Student: The target is an Smr domain-containing protein from flowering plants (Mesangiospermae), possibly just one domain of it.

Target sequence: MSCIFDSLILLVGMLMERCTWQARQAYLIGNKALAKELSIKGQAYNSQMKAAHEKAREAIYRQRNPGSLQRGSDRLIDLHGLHVSEAIHILKVELGSLRGMARASGERMQVMVCVGTGHHTKGSRTARLPIAVEQFLLDEGLHYTQPQPGLLRVAVY

Starting minibinder, 72 residues: SKRKLRRAQRRIRRHTRFIKYNPVSPVGFNNANGEVRRIVQDLMNDPDVSDDDVTKLLDTLYDFINTVLAKL

Predicted complex (target, then binder):
Amino acid sequence: MSCIFDSLILLVGMLMERCTWQARQAYLIGNKALAKELSIKGQAYNSQMKAAHEKAREAIYRQRNPGSLQRGSDRLIDLHGLHVSEAIHILKVELGSLRGMARASGERMQVMVCVGTGHHTKGSRTARLPIAVEQFLLDEGLHYTQPQPGLLRVAVY
Amino acid sequence: SKRKLRRAQRRIRRHTRFIKYNPVSPVGFNNANGEVRRIVQDLMNDPDVSDDDVTKLLDTLYDFINTVLAKL
Repeated sequence: MSCIFDSLILLVGMLMERCTWQARQAYLIGNKALAKELSIKGQAYNSQMKAAHEKAREAIYRQRNPGSLQRGSDRLIDLHGLHVSEAIHILKVELGSLRGMARASGERMQVMVCVGTGHHTKGSRTARLPIAVEQFLLDEGLHYTQPQPGLLRVAVY
Repeated sequence: SKRKLRRAQRRIRRHTRFIKYNPVSPVGFNNANGEVRRIVQDLMNDPDVSDDDVTKLLDTLYDFINTVLAKL
């Protein structure tokens, strides 16, 4: 939730929009060399935006630090805001690791999975994060409850 | 103006150097990103600063963002 990447993503987005606008203005007045230069810089910022999102996904993923996120006995996997394919990949990795730890300790483990309340505003007929995560858990045969909207409690064993 | 552009570049490079050579907490990243964003917004809102001047800042900003990404 308190994503350390939000401020970076906002900065990069602002610069991308600025480059795009300036490139268009240069093109409209006939300065094609400047328009091309600004378009190239805009593409470079777009690559940084993609890198920032990937780093944000990895940072959310790394929040499985056992010591820093344990409030009581629960771990948190925060997937909100991720694309479905990214979220499912992270879940596979994290739940596999937790299953290994549960078997080594002989204890059932529980993990909280934040999927958010979901905004599939465009009427997508498929990939919605909450729905996709629940389907994945069902496919894996994992029991879960939903103590509040957008938050799943998953039993790992 | 050219002076305001140079001050903005120096300030952004100071943040870049700090992030490059020091451990930085999540709060520290947010503060640096916020300060750099304010510097850019202040320049873009300044009537004495041309679009060309802001364009010259882009390479400095690109370097800052790469430095942050490498440390995250």

Where does the binder sit?

Tutor: Its helices 2 and 3 lie against a helical surface of the target, where nonpolar L8, L11, V12, M14 and L15 are accompanied by R18, Q22, K41, Y45 and Q48. All structures and effects here come from comparing computed models, not from measurements.

Student: Each round edits the incumbent, the best binder so far. What does I65->A do?

Tutor: Predicted binding is reduced. On helix 3, I65 nestles against target L8, L11, V12, Y45 and Q48. Alanine would reach less of that patch, but the variant cannot be placed reliably, so the cause is uncertain.

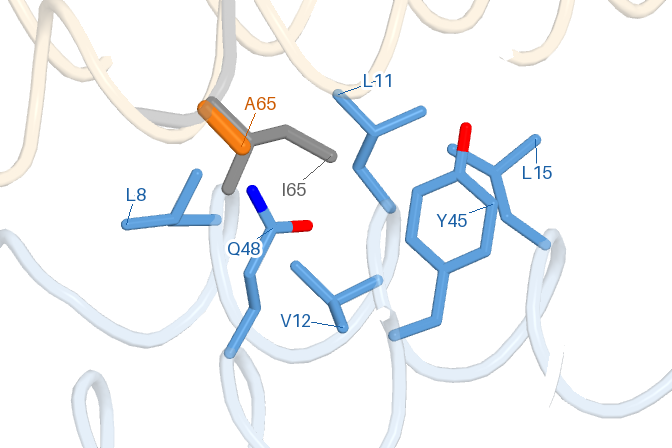
I65->A laid onto the incumbent's pose, with the old side chain gray, the new one orange and target residues, including L8, L11 and Y45, blue. These views use one predicted model apiece and draw its polar contacts as dashes; the description keeps to bonds found in a majority of the models.

Student: And I65->Q?

Tutor: This is also a predicted loss. Glutamine brings a long, polar side chain to the same largely nonpolar patch. Its amide may be costly to bury, though there is no dependable pose to check.

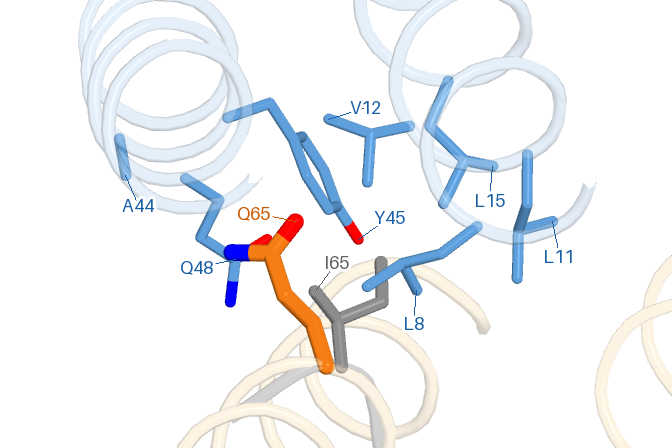
I65->Q overlaid on the incumbent's pose, near target L8, V12 and Q48.

Student: What about D51->Y?

Tutor: The predicted effect is negative. D51, on helix 3, forms a salt bridge with target R18 and a backbone hydrogen bond with target Q22. The variant's placement is uncertain, but neutral tyrosine cannot supply that charge pairing.

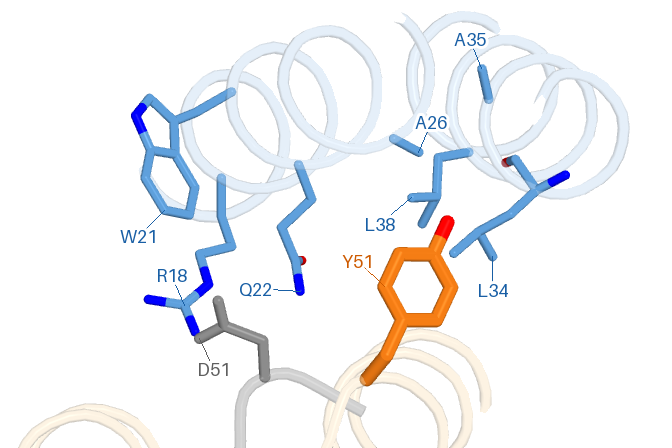
D51->Y on the incumbent's pose, beside target R18, W21 and Q22.

Student: How does Y62->I fare?

Tutor: It brings a large predicted loss. The binder's Y62 lies against target A44, Y45 and Q48, with backbone hydrogen bonds to the last two. No reliable pose emerges for isoleucine, which probably cannot replace the broad ring.

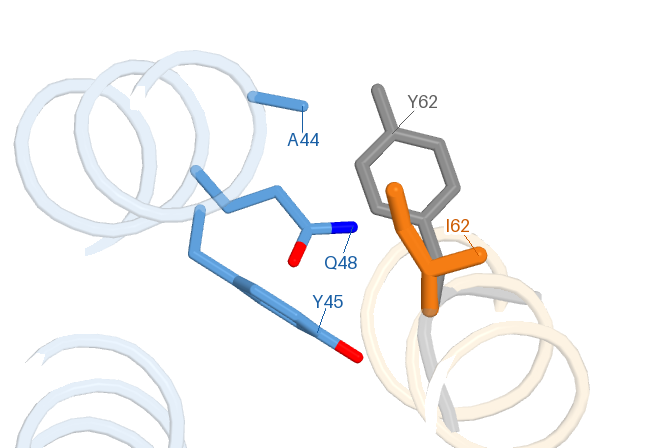
Y62->I on the incumbent's pose, with target A44, Y45 and Q48.

Student: What happens with L69->D?

Tutor: Predicted binding is reduced. Near the end of helix 3, L69 touches target L8, Q48, A51 and A52 and makes a backbone hydrogen bond with target K55. The new contacts are unresolved, but a carboxylate plausibly suits these mostly nonpolar neighbours poorly.

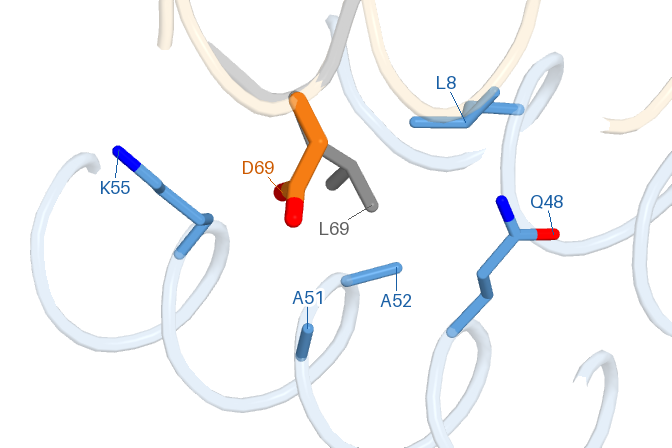
L69->D overlaid on the incumbent's pose, near target L8, A51 and A52.

Student: And T55->F?

Tutor: That is a predicted loss. The binder's T55 hydrogen-bonds to target Q22 and rests against target L38. Phenylalanine removes the hydroxyl and adds bulk; either could matter, and the model settles on no clear arrangement.

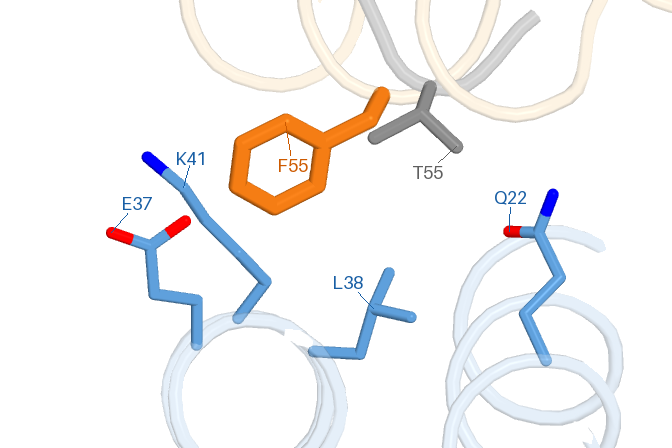
T55->F with target Q22, L38 and K41.

Student: What does P26->W/Q41->Y/L72->Y do?

Tutor: Predicted binding is essentially unchanged, so the start remains the incumbent. On helix 2, W26 touches target I4 as proline does, while Y41 gives up glutamine's contact with target M14. At the binder's tip, Y72 keeps target F5, loses I4 and adds a backbone hydrogen bond to K55. Elsewhere, binder F29 reaches target F5, but binder N30 loses its hydrogen bond to target S7. Such exchanges may cancel out.

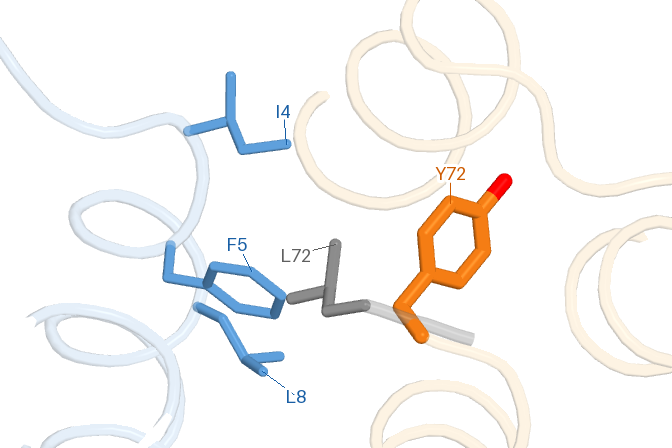
L72->Y with target I4, F5 and L8.

Student: How about L69->F?

Tutor: Its predicted effect is negative. Phenylalanine is nonpolar like leucine, yet yields no trustworthy pose. The space beside target L8, A51 and A52 may call for a particular shape as well as hydrophobicity.

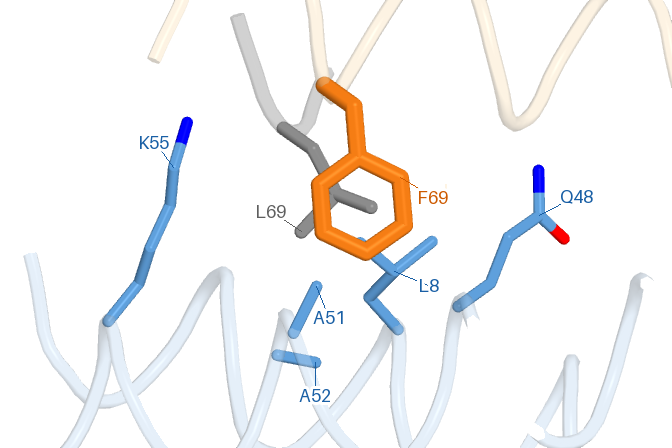
L69->F with target L8, Q48, A51 and A52.

Student: What comes of V68->N?

Tutor: Predicted binding is sharply reduced. V68, on helix 3, covers target L8. Asparagine is similar in size but polar and less comfortable in a helix. Both could contribute, although its contacts cannot be assigned.

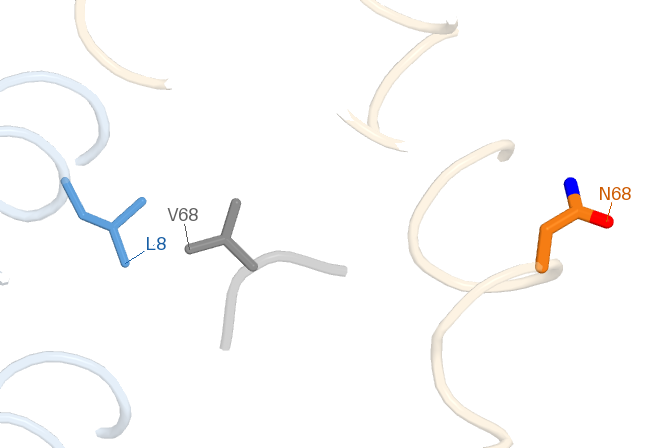
V68->N on the incumbent's pose, beside target L8.

Student: And L69->K?

Tutor: It is another predicted loss, with no secure placement. Both charges and an aromatic ring now rank below leucine, suggesting that the surface around target L8, A51 and A52 prefers a medium aliphatic side chain.

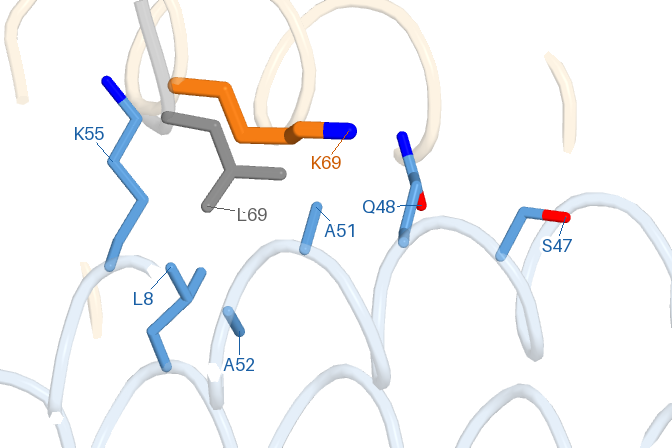
L69->K on the incumbent's pose, near target A51, A52 and K55.

Student: What does I65->S do?

Tutor: It gives a large predicted gain and becomes the incumbent. Serine trades isoleucine's broad packing for a hydrogen bond to target Q48. Binder R37 picks up target L10 and binder D51 picks up target W21, while binder P26, N33 and L58 lose packing against target I4, L8 and Y45, respectively. A small hydroxyl may fit where glutamine does not, and bond where alanine cannot, but the contacts do not fully explain so large an effect.

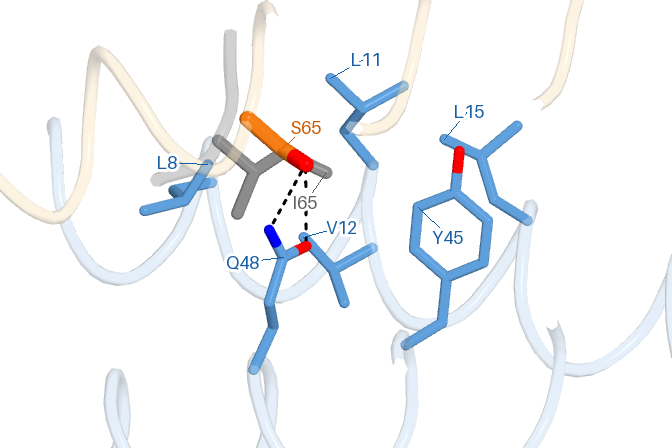
I65->S with target L8, L11, Y45 and Q48.

Student: With S65 carried forward, what about V24->L/P26->L/L58->H?

Tutor: The predicted effect is strongly negative. Binder V24, in a loop, and P26 only graze the target's N-terminal end, whereas L58 on helix 3 sits against target C19 and K41. A more polar histidine there is a plausible cause, but with simultaneous edits and no reliable pose, none can be singled out.

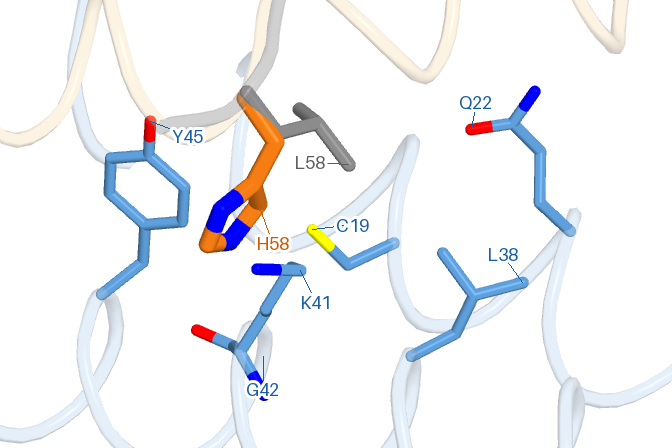
L58->H overlaid on the incumbent's pose, near target C19, K41 and Y45.

Student: And R37->K/V40->E/D59->G?

Tutor: Together they bring a large predicted loss. On helix 2, R37 lies across target L10, L11 and M14, and V40 also meets M14. On helix 3, D59 forms a salt bridge with target K41. Lysine alters the packing surface, glutamate puts charge beside methionine, and glycine removes a charge while making the helix more flexible. Their shares are unknown, as is the variant's pose.

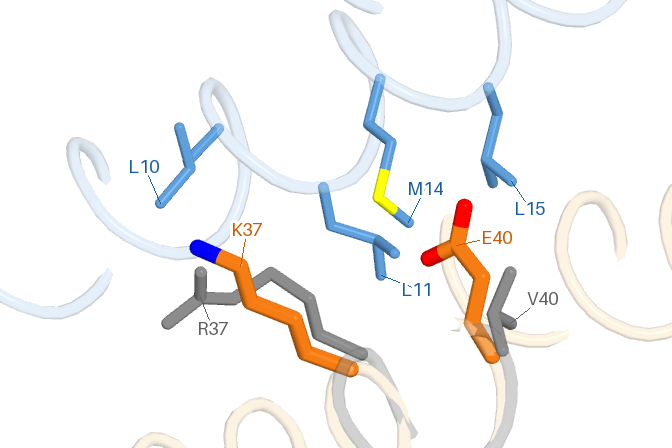
R37->K/V40->E on the incumbent's pose, with target L10, L11 and M14.

Student: How does L58->V fare?

Tutor: Predicted binding is reduced. Valine keeps leucine's contacts with target C19 and K41 and its backbone hydrogen bond to target Y45, so the contacts alone do not explain this. The shorter side chain may fill the space less well.

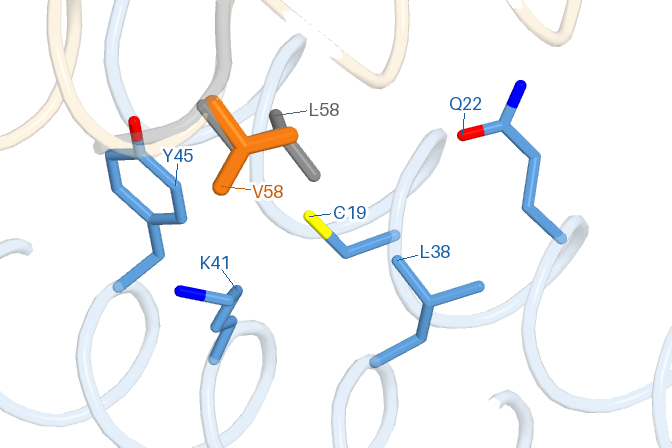
L58->V with target C19, K41 and Y45.

Student: What about Y62->Q?

Tutor: The predicted loss is large. Glutamine retains packing and a backbone hydrogen bond with target Y45 but loses target A44 and Q48. Binder N66 gains a hydrogen bond to Q48, apparently without compensating. Taken with the isoleucine result, this suggests the ring's breadth matters.

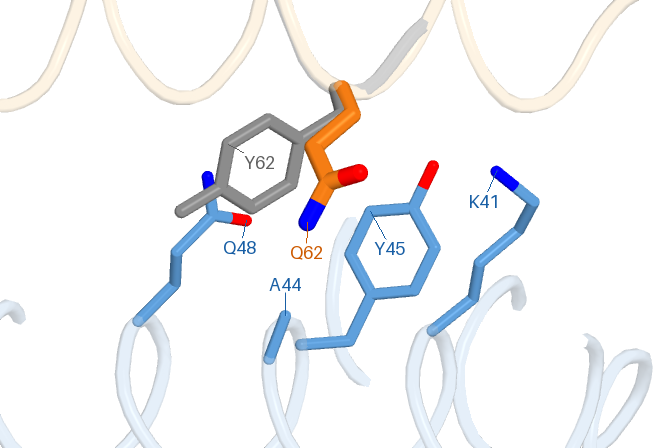
Y62->Q with target A44, Y45 and Q48.

Student: And L58->F?

Tutor: Predicted binding is improved, and F58 joins S65 in the incumbent. The ring keeps target C19 and K41 and the backbone hydrogen bond, and extends its packing to target R18, Q22, L38 and Y45. It seems to fill room that leucine leaves empty. Even charged residues such as arginine and lysine offer hydrocarbon stretches for a ring to lean on.

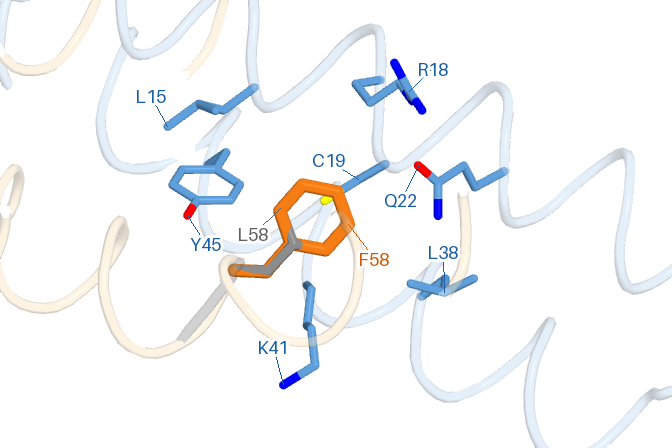
L58->F with target R18, C19, Q22, L38, K41 and Y45.

Student: What does G34->K/L61->A/S65->I do?

Tutor: The predicted effect is positive, and all three edits carry forward. Binder position 34, on helix 2, has no lasting target contact before or after. A61 still touches target L15. I65 exchanges serine's hydrogen bond for packing against target L8, L11, V12, Y45 and Q48, and binder N30 and N33 adjust their contacts near the target's N-terminus.

Serine beats isoleucine in the starting design, so the preference at 65 may depend on its neighbours, perhaps with the smaller A61 making room between F58 and I65. This round cannot credit any one edit.

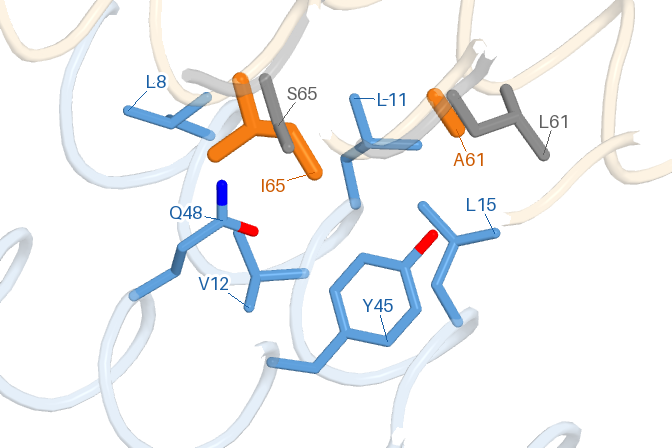
L61->A/S65->I with target L8, L11, V12, L15 and Y45.

Student: How about F58->V?

Tutor: Predicted binding is greatly reduced. Valine touches only target L15 and Y45, losing R18, C19, Q22, L38, K41 and the backbone hydrogen bond. Binder M44, D51 and T55 also lose packing. This supports the idea that the pocket needs filling.

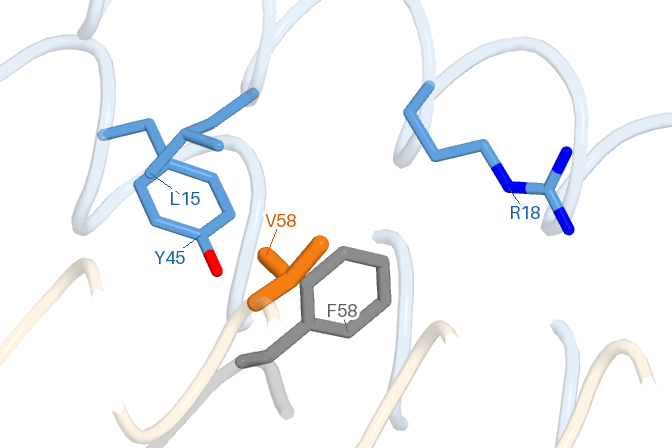
F58->V with the old binder laid onto the new pose, near target L15, R18 and Y45.

Student: And I65->A in this incumbent?

Tutor: It is a large predicted loss. Alanine keeps only target Q48, giving up L8, L11, V12 and Y45. Binder V40 and M44 also lose target L15, though some contacts form elsewhere. Alanine offers neither isoleucine's packing nor serine's hydroxyl, which may be why it falls behind in both settings.

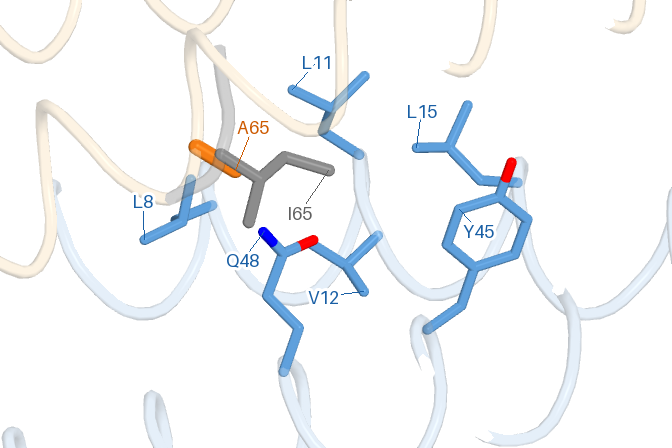
I65->A with target L8, L11, V12, Y45 and Q48.

Student: Which design ranks best overall?

Tutor: The one carrying G34->K/L58->F/L61->A, whose predicted binding is greatly improved over the start and whose interface is confidently modelled.

Its sequence: SKRKLRRAQRRIRRHTRFIKYNPVSPVGFNNANKEVRRIVQDLMNDPDVSDDDVTKLFDTAYDFINTVLAKL

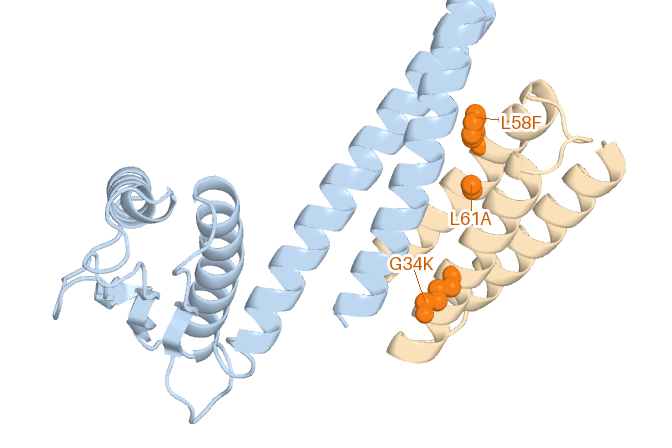
The whole final complex, with the target pale blue, the binder pale orange and side chains differing from the start as orange spheres.

Student: So what does this target want from a binder?

Tutor: The predictions favor close packing along binder helix 3: phenylalanine at 58 among target C19, L38, K41 and Y45, tyrosine at 62 across target A44, Y45 and Q48, and valine at 68 and leucine at 69 over target L8. At binder position 65, they favor serine bonding to target Q48 in the starting context, while the best design packs isoleucine there alongside F58 and A61.

Around that core, they favor keeping binder D51, T55 and D59 paired with target R18, Q22 and K41, and binder R37 and V40 over target M14, although 37, 40 and 59 are only changed together. They disfavor valine at 58, losing the ring at 62, alanine or glutamine at 65, asparagine at 68, charge at 69, and aromatic bulk at 51, 55 or 69.